# Reading a Minibinder Interface on a GNAT Family N-Acetyltransferase

The target is a GNAT family N-acetyltransferase from Weissella, in a sequence that may be only one domain of the protein: MELYIRGAQPEDAQAIIDLLLKLQEESTTFEVIEHLDTVSPDQLANSLSEIQVSTDALMLVVVDEQDHLYGILTALPNQELTTEIGVAILNQVQGLGLGKALMETVLDWFFNFSSSQQLFLSVQVQNSRARHLYEKMNFKYIEDSNQKIVNAHGELVETIDMILEGK

The starting binder is a 76-residue minibinder: MEELLLLLRLLVESLGFKVEYIKIKEKGGYYYVYIRIEKDGDDVIIVIVIVYYDDDDDDDVIDKVIYKVYLRLKKI

In silico complex, binder last:
């Protein structure tokens, strides 16, 4: 299996929905996306078309040469000049440095191409590998950002928020 | 790296796109390729392709990058 990373395309819409459902099922660190099974592929494809020409949004997928999806990074505006990042990778392809490659890519995009002024993310407190990576990339913990969320398995988990400023 | 830049420019232009910018970075076993193109005279798209390489596959990596960029471009 040869994997690579590319920008998401409108034709990926159904595969992205399928990927998110699988991530929700297999991961204890993946946030529940309500009503994911009712998301219209056509509406997502339209959103992907808008993202393609956007200066403040990005979507990346980890794919094989047959366009099967194994991971995703979303970078979507959550308020003016701030873009929120979400990263999730299927268990079967963990340990290949894909998370680091995805984050390196979004940082390159942020500093060189985007109109965004800040990057924002949430990460589970117990996810020490991800937290260490983000700290090395100069993300800073937002004080008092701790909150509890429910994962796809009905478990309460604690997250913190981190921010990267510098534009 | 100069050879890959030239080949990517030729590929993108041969498919009818106007190239504004090509940036290539090699880091941590990956090639990071960013190509800014103009589509339909109004829209600018950033084509992004990241390809893993093995130290033993140097010539093979150039072909892999070119092919994967082509796959992305043909969907635009």
């Amino acid at each position: 299996m040869e994997l690579y990373i590319r920008g998401a395309q409108p034709e990926d819409a159904q595969a992205i929905i399928d990927l998110l459902l699988k991530l929700q099922e297999e991961s204890t660190t993946f946030e529940v996306i309500e009503h994911l099974d009712t998301v219209s592929p056509d509406q997502l494809a339209n959103s992907l078309s808008e993202i393609q020409v956007s200066t403040d949004a990005l979507m990346l997928v980890v794919v094989d040469e047959q366009d099967h999806l194994y991971g995703i990074l979303t970078a979507l505006p959550n308020q003016e000049l701030t873009t929120e990042i979400g990263v999730a990778i299927l268990n079967q392809v963990q340990g290949l440095g894909l998370g680091k490659a995805l984050m390196e890519t979004v940082l390159d995009w942020f500093f060189n191409f985007s109109s965004s002024q800040q990057l924002f993310l949430s990460v589970q407190v117990q996810n020490s590998r991800a937290r260490h990576l983000y700290e090395k990339m100069n993300f800073k913990y937002i004080e008092d950002s701790n909150q509890k969320i429910v994962n796809a398995h009905g478990e309460l988990v604690e997250t913190i928020d981190m921010i990267l400023e510098g534009k | 790296m100069e050879e890959l830049l030239l080949l990517l420019r030729l590929l993108v232009e041969s498919l009818g796109f106007k190239v504004e910018y090509i940036k290539i970075k090699e880091k941590g076993g990956y090639y990071y390729v960013y190509i800014r193109i103009e589509k339909d005279g109004d829209d600018v798209i950033i084509v992004i392709v990241i390809v893993y390489y093995d130290d033993d596959d140097d010539d093979d990596v150039i072909d892999k990058v070119i092919y994967k960029v082509y796959l992305r471009l043909k969907k635009i």

Every structure and every binding effect described here is computed; none has been measured.

## 1. K25A + Y34D

The parent here is the starting design. Lys25, on the binder's first strand, packs on the target's Glu104 and forms salt bridges with Glu104 and Asp108. Tyr34, on the neighboring second strand, packs on the target's Thr105, Asp108 and Phe113 and hydrogen-bonds to Asp108. This variant replaces the lysine with a small, neutral alanine and the tyrosine with a negatively charged aspartate.

In our computational screen, K25A + Y34D is predicted to weaken binding, and by a large margin. The parent stays as it was. The model no longer places the binder with confidence, so no new contacts can be read for either residue. A likely reason is electrostatic: the pair of changes removes a positive charge and adds a negative one beside an acidic patch. Because the two were made together, this variant can't say how much each one costs.

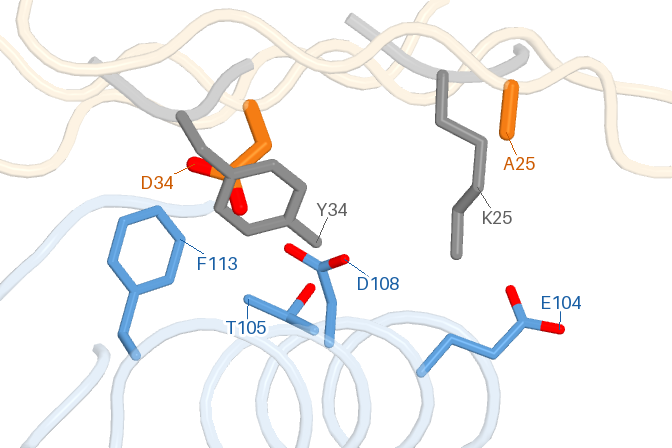
K25A and Y34D near the target's Glu104, Thr105, Asp108 and Phe113, with the old side chains in gray, the new ones in orange and the target's residues in blue. Each close-up shows one of several predicted models, with close polar atoms joined by dashes; the text follows the consensus of the predictions, so the two can differ.

## 2. K68Y

Lys68 lies on the binder's second helix, at a different part of the interface. In the parent it forms salt bridges with the target's Glu2 and Glu65 and packs on the target's Tyr4. The change to tyrosine gives up the positive charge but brings an aromatic ring that still carries a polar hydroxyl group.

The K68Y variant's predicted affinity for the target increases, and it becomes the new parent. Tyr68 packs on the target's Tyr4 and Glu65 and hydrogen-bonds to Glu65. Elsewhere, the binder's Tyr30 now also packs on the target's Leu98. The gain probably reflects how well a tyrosine suits a mixed site, with its ring against Tyr4 and its polar group serving Glu65.

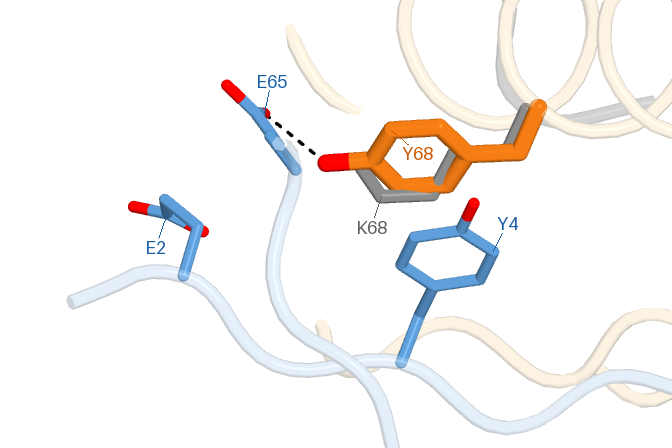
K68Y beside the target's Glu2, Tyr4 and Glu65.

## 3. Y21K

Tyr21 sits on the first strand, where its ring packs on the target's Phe113. The change to lysine swaps that aromatic ring for a flexible, positively charged chain.

If Y21K were made in this parent, binding to the target would probably be badly compromised, so the change is not carried forward. In the modelled complex, Lys21 keeps no lasting contact with the target. The simplest inference is that the aromatic contact with Phe113 is lost and nothing in this version of the binder makes up for it.

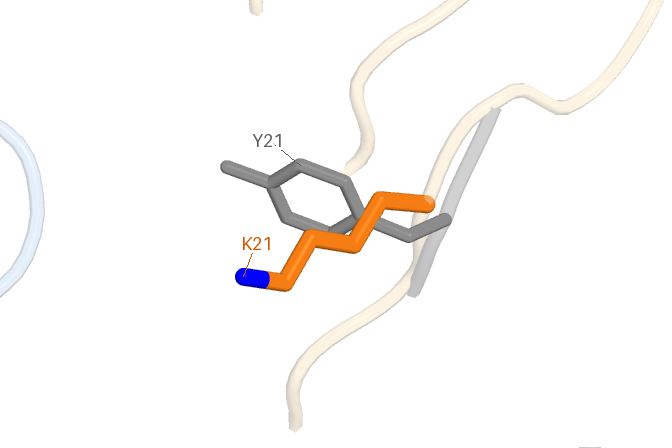
Y21K, with the old binder laid onto the new pose; no target residue is close enough to be drawn.

## 4. K64F

Lys64 is on the second helix, one turn before Tyr68. In the parent it forms a salt bridge with the target's Glu2. The change to phenylalanine puts a large, uncharged aromatic ring in its place.

K64F in the binder is expected to lower affinity for the target, and severely. The parent is kept. The prediction doesn't settle on a reliable arrangement of the two proteins, so what Phe64 might touch remains unknown. Losing the charge partner for Glu2 is the likely problem, since phenylalanine can't form a salt bridge. An aromatic ring helps one turn further along this helix, but that doesn't make it welcome here.

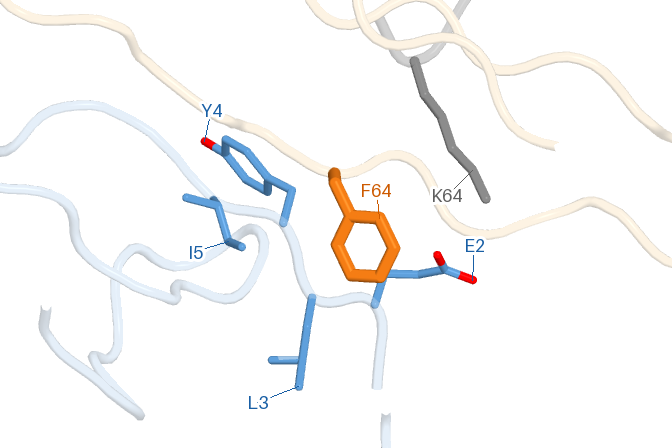
K64F near the target's Glu2, Leu3, Tyr4 and Ile5, with the variant laid onto the earlier design's pose.

## 5. K27H

Lys27 is near the end of the first strand. It packs on the target's Glu104 and forms a salt bridge with it, sharing that residue with Lys25. Histidine is shorter than lysine, and near neutral pH it is mostly uncharged.

On the matter of K27H, binding is predicted to suffer heavily, and the parent does not change. Again the model offers no dependable pose, so there are no contacts to report for His27. The likely reason is that histidine is a weaker and less reliable positive partner for Glu104 than lysine. That such a modest-looking swap costs so much suggests that this acidic site depends on full positive charge.

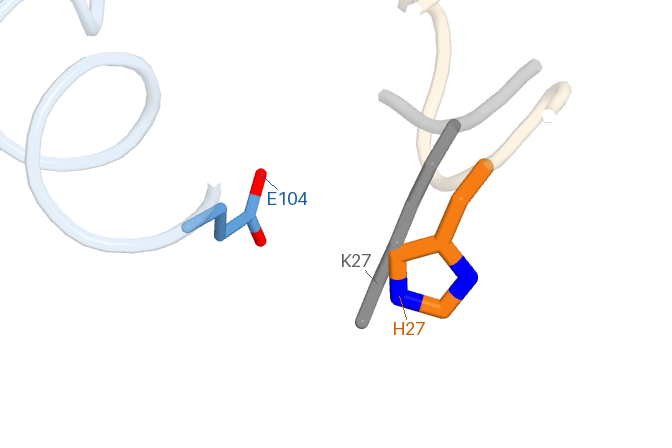
K27H beside the target's Glu104.

## 6. K25S + Y68K

This variant returns to Lys25, whose salt bridges reach the target's Glu104 and Asp108, and replaces it with a small, neutral serine. It also turns Tyr68, which packs on the target's Tyr4 and Glu65 and hydrogen-bonds to Glu65, back into the original lysine.

With K25S + Y68K introduced, the predicted affinity of the binder for the target falls sharply. Neither change is kept. The modelled complex is too uncertain to show what Ser25 or Lys68 would contact.

Here a comparison helps. Y68K alone would simply restore the starting design, which does have a readable interface. The collapse therefore points to K25S, probably because serine can't supply the positive charge that Glu104 and Asp108 call for.

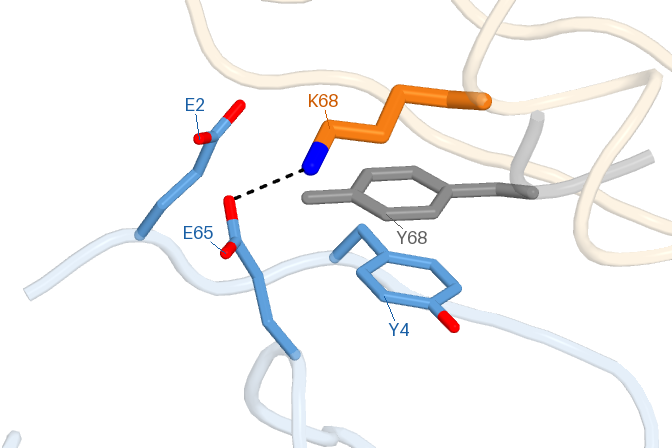
Y68K, one of this variant's two changes, near the target's Glu2, Tyr4 and Glu65.

## 7. R72F

Arg72 is one turn beyond Tyr68 on the second helix. In the parent it comes near the target's Arg6, Gly7, Ala8, Gln9 and Gln52 without making a firm contact with any of them. The change to phenylalanine trades a long, charged chain for a compact aromatic ring.

In our computational screen, R72F is predicted to strengthen binding, and the variant becomes the new parent. Phe72 packs on the target's Gly7 and Gln9, and its backbone hydrogen-bonds to Gln9. One contact disappears elsewhere: Tyr30 no longer packs on the target's Leu98. The likely benefit is that the ring gives this position a settled packing contact where arginine had none.

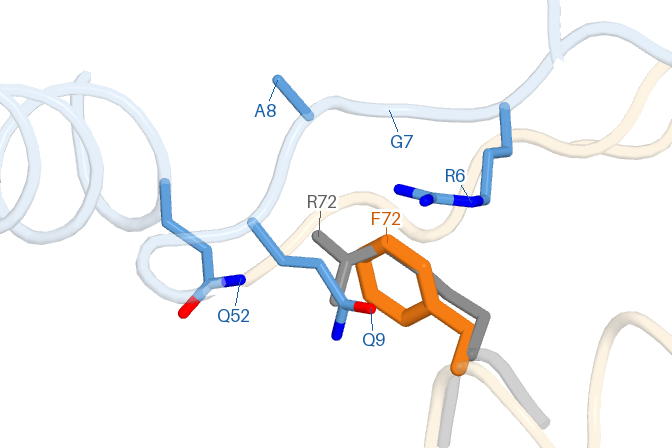
R72F near the target's Arg6, Gly7, Ala8, Gln9 and Gln52.

## 8. Y21K + Y30W

Tyr21 again gives way to lysine, this time together with a change on the second strand. In the parent, Tyr21 packs on the target's Phe113. Tyr30 packs on the target's Ala101, and its side chain hydrogen-bonds to the backbone of Leu96. Tryptophan at position 30 keeps the aromatic character and adds size.

The Y21K + Y30W variant's predicted affinity for the target increases, and both changes pass into the new parent. Trp30 packs on the target's Leu98 and Ala101, though the hydrogen bond to Leu96 is gone. Lys21 now packs on Phe113. Nearby, the binder's Lys23 gains contact with the target's Asn112, and its Arg36 with Phe113.

The broader Trp30 surface against Leu98 and Ala101 is a plausible source of the gain. Still, Y30W was never tried alone, and the parent has also changed since Y21K was tested by itself, so the credit can't be assigned.

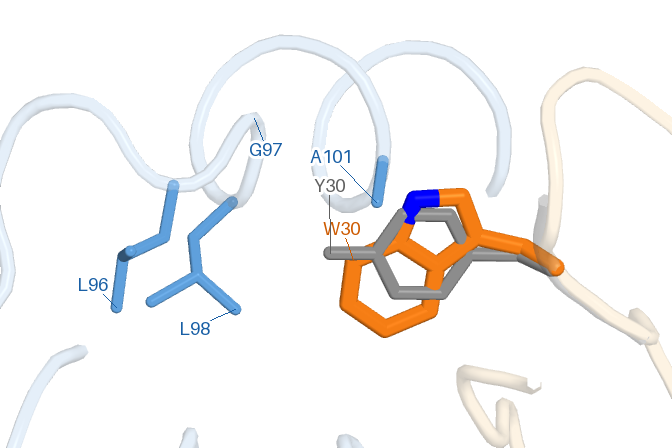
Y30W, one of this variant's two changes, near the target's Leu96, Gly97, Leu98 and Ala101.

## 9. Y34R

Tyr34 packs on the target's Thr105, Asp108 and Phe113 and hydrogen-bonds to Asp108. The first variant put a negative charge here; this one puts in arginine, a long side chain with a positive charge.

If Y34R were made, binding of this binder to the target would probably be severely compromised, and the parent stands. No trustworthy pose emerges, so Arg34 has no contacts to describe. On charge alone, arginine might seem a good match for Asp108. The result suggests that the tyrosine ring, resting among Thr105, Asp108 and Phe113, matters in a way that a positive charge does not replace.

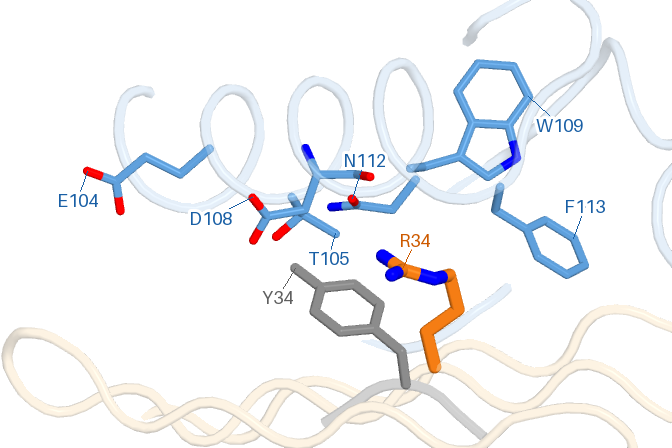
Y34R near the target's Glu104, Thr105, Asp108, Trp109, Asn112 and Phe113.

## 10. K23R

Lys23, on the first strand, packs on the target's Asn112. Arginine keeps the positive charge and offers a larger polar end group.

K23R in the binder is expected to leave affinity for the target about the same, so the parent is retained. Arg23 does pick up contacts: it packs on the target's Asn112 and Phe113 and forms a salt bridge with Asp108. These add no clear predicted benefit, perhaps because Asp108 already has a positive partner in Lys25.

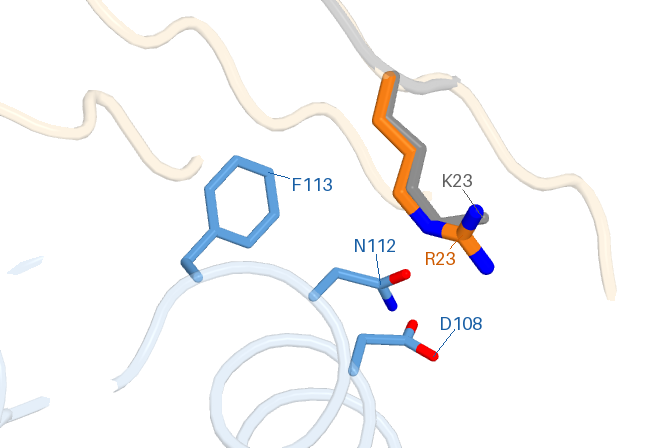
K23R near the target's Asp108, Asn112 and Phe113.

## 11. V44S

Val44, on the third strand, only grazes the target's Gln52 and Val53. Serine is smaller and polar, so this change removes some greasy surface.

On the matter of V44S, binding is predicted to be roughly unaffected, and the change is not adopted. Ser44 has the same glancing contact with Gln52 and Val53. Elsewhere, the binder's Lys75 comes close to the target's Arg6, a pairing of like charges. With so little contact at position 44 to begin with, there is probably little to lose.

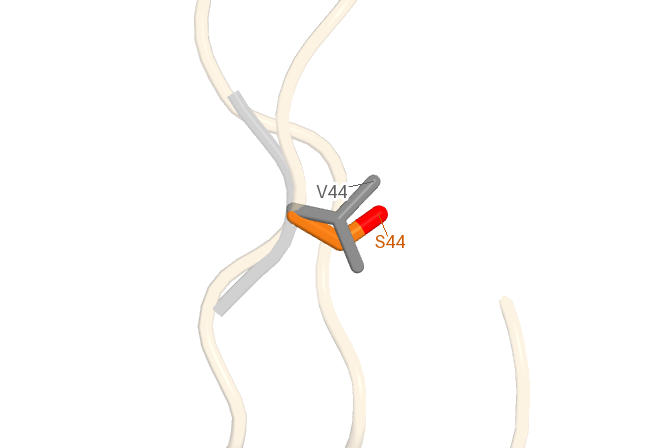
V44S on the third strand; no target residue is close enough to be drawn.

## 12. Y67R

Tyr67 is on the second helix beside Tyr68, but it makes no lasting contact with the target. Arginine brings a positive charge and a longer reach.

With Y67R introduced, the predicted affinity of the binder for the target holds about steady, and the parent remains in place. Arg67 forms a salt bridge with the target's Glu65. One possible reason that this brings no visible gain is that Tyr68 already satisfies part of Glu65's need for a polar partner.

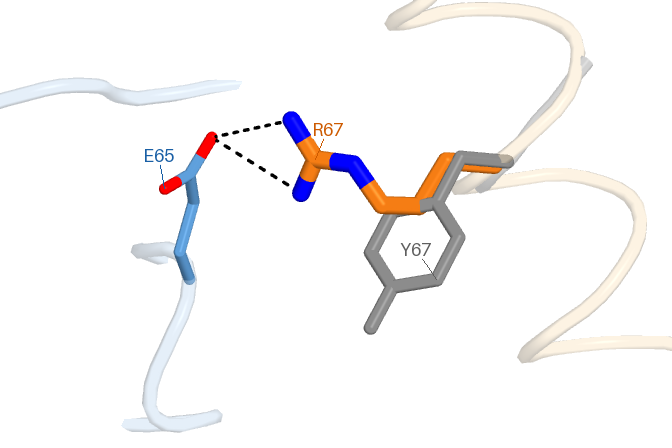
Y67R beside the target's Glu65.

## 13. D43R

Asp43, on the third strand, packs on the target's Val53. The change to arginine reverses the charge and lengthens the side chain.

In our computational screen, D43R is predicted to leave binding nearly unchanged, so the parent is kept. Arg43 still packs on Val53. Since valine is uncharged, it probably has little preference for either sign of charge beside it.

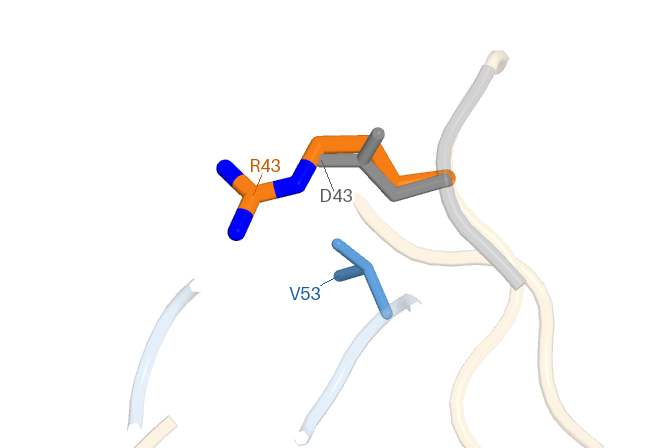
D43R beside the target's Val53.

## 14. K75R

Lys75, near the end of the second helix, packs on the target's Gln9 and forms a salt bridge with Asp67. Arginine preserves the charge in a bulkier form.

The K75R variant's predicted affinity for the target is more or less maintained, and the change is not carried forward. Arg75 keeps the salt bridge with Asp67, hydrogen-bonds to Gln9, and packs on Gln9 and Glu11. It also comes close to the target's Arg6, and this like-charge repulsion may offset the added contacts.

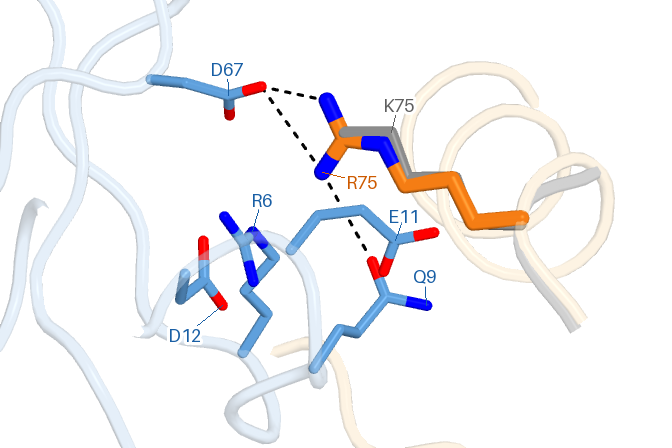
K75R near the target's Arg6, Gln9, Glu11, Asp12 and Asp67.

## 15. I45L

Ile45, on the third strand, packs on the target's Gln52 and Val53. Leucine is the same size and equally greasy, but branches differently.

If I45L were made, binding of this binder to the target would probably be largely untouched; the parent carries on. The contacts do shift. Leu45 packs on the target's Phe113, while Arg36 and Ile46 lose their contacts there. Asp42 replaces Asp43 against Val53, and Val47 packs on the target's Leu60 and pairs with Gly7, backbone to backbone. Gains and losses may roughly cancel.

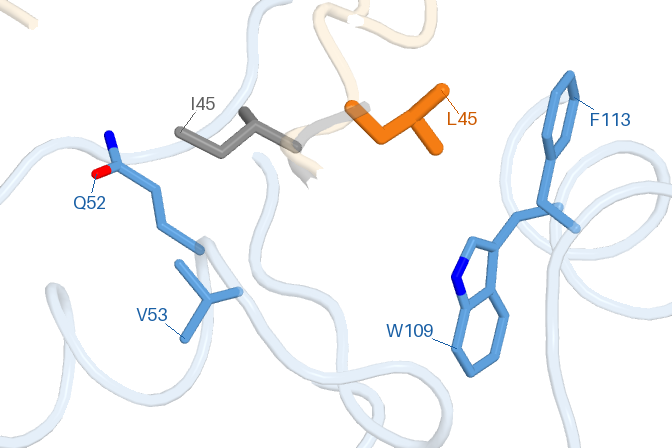
I45L near the target's Gln52, Val53, Trp109 and Phe113.

## 16. I76L

Ile76 is the binder's last residue, in the loop after the second helix, and it makes only slight contact with the target's Gln9 and Gln52. Leucine is again a swap of equal size and greasiness.

I76L in the binder is expected to leave affinity for the target essentially intact, and the parent is not replaced. Leu76 touches Gln9 and Gln52 as lightly as before, while Lys75 moves close to the target's Arg6. So similar a side chain at the edge of the interface probably has little to alter.

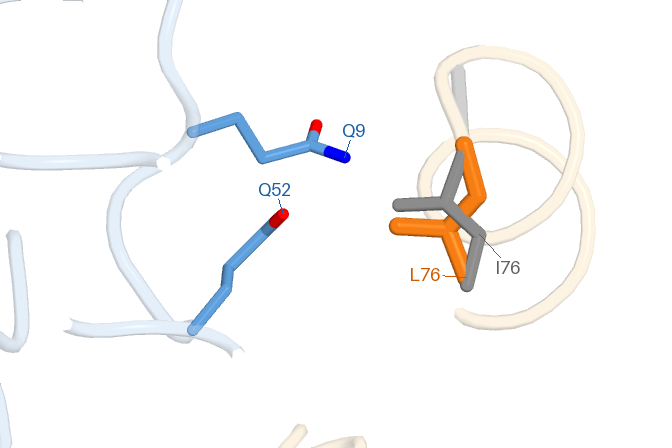
I76L near the target's Gln9 and Gln52.

## The best design and what this target wants

The overall best is the variant from the eighth trial, which carries K68Y, R72F, Y21K and Y30W and is predicted to bind far better than the starting design: MEELLLLLRLLVESLGFKVEKIKIKEKGGWYYVYIRIEKDGDDVIIVIVIVYYDDDDDDDVIDKVIYYVYLFLKKI

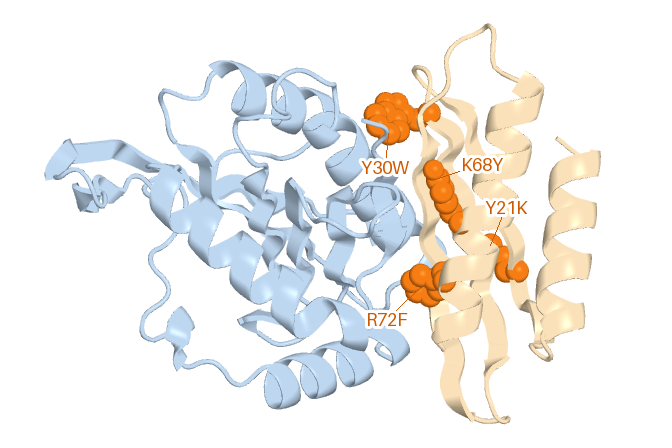
The whole final complex, with the target in pale blue, the binder in pale orange, and the side chains that differ from the start as orange spheres.

The predictions favor positive charge opposite the target's Glu104 and Asp108. Lysine at binder positions 25 and 27 supplies it, and the small or weakly charged replacements tried there all coincide with large predicted losses. Between those lysines and Phe113, position 34 wants tyrosine: arginine alone fails, and aspartate fails as part of a pair.

On the second helix, the predictions favor lysine at 64 for Glu2, tyrosine at 68 for Tyr4 and Glu65, and phenylalanine at 72 against Gly7 and Gln9. The order matters, because an aromatic ring helps at 68 and 72 but not at 64.

Position 30 appears to suit a broad aromatic against Leu98 and Ala101, though tryptophan was tested only alongside Y21K. Position 21 depends on context: lysine is poor in an earlier parent and acceptable beside Trp30 in a later one.

Positions 23, 43, 44, 45, 67, 75 and 76 tolerate the changes tried, even where new contacts form. The backbone pairing of Ile48 and Ile50 with the target's Gly7 and Ile5 was never tested directly, so keeping it is a precaution. Above all, the predictions favor protecting the lysines that face acidic residues, and not counting an extra contact as a gain in itself.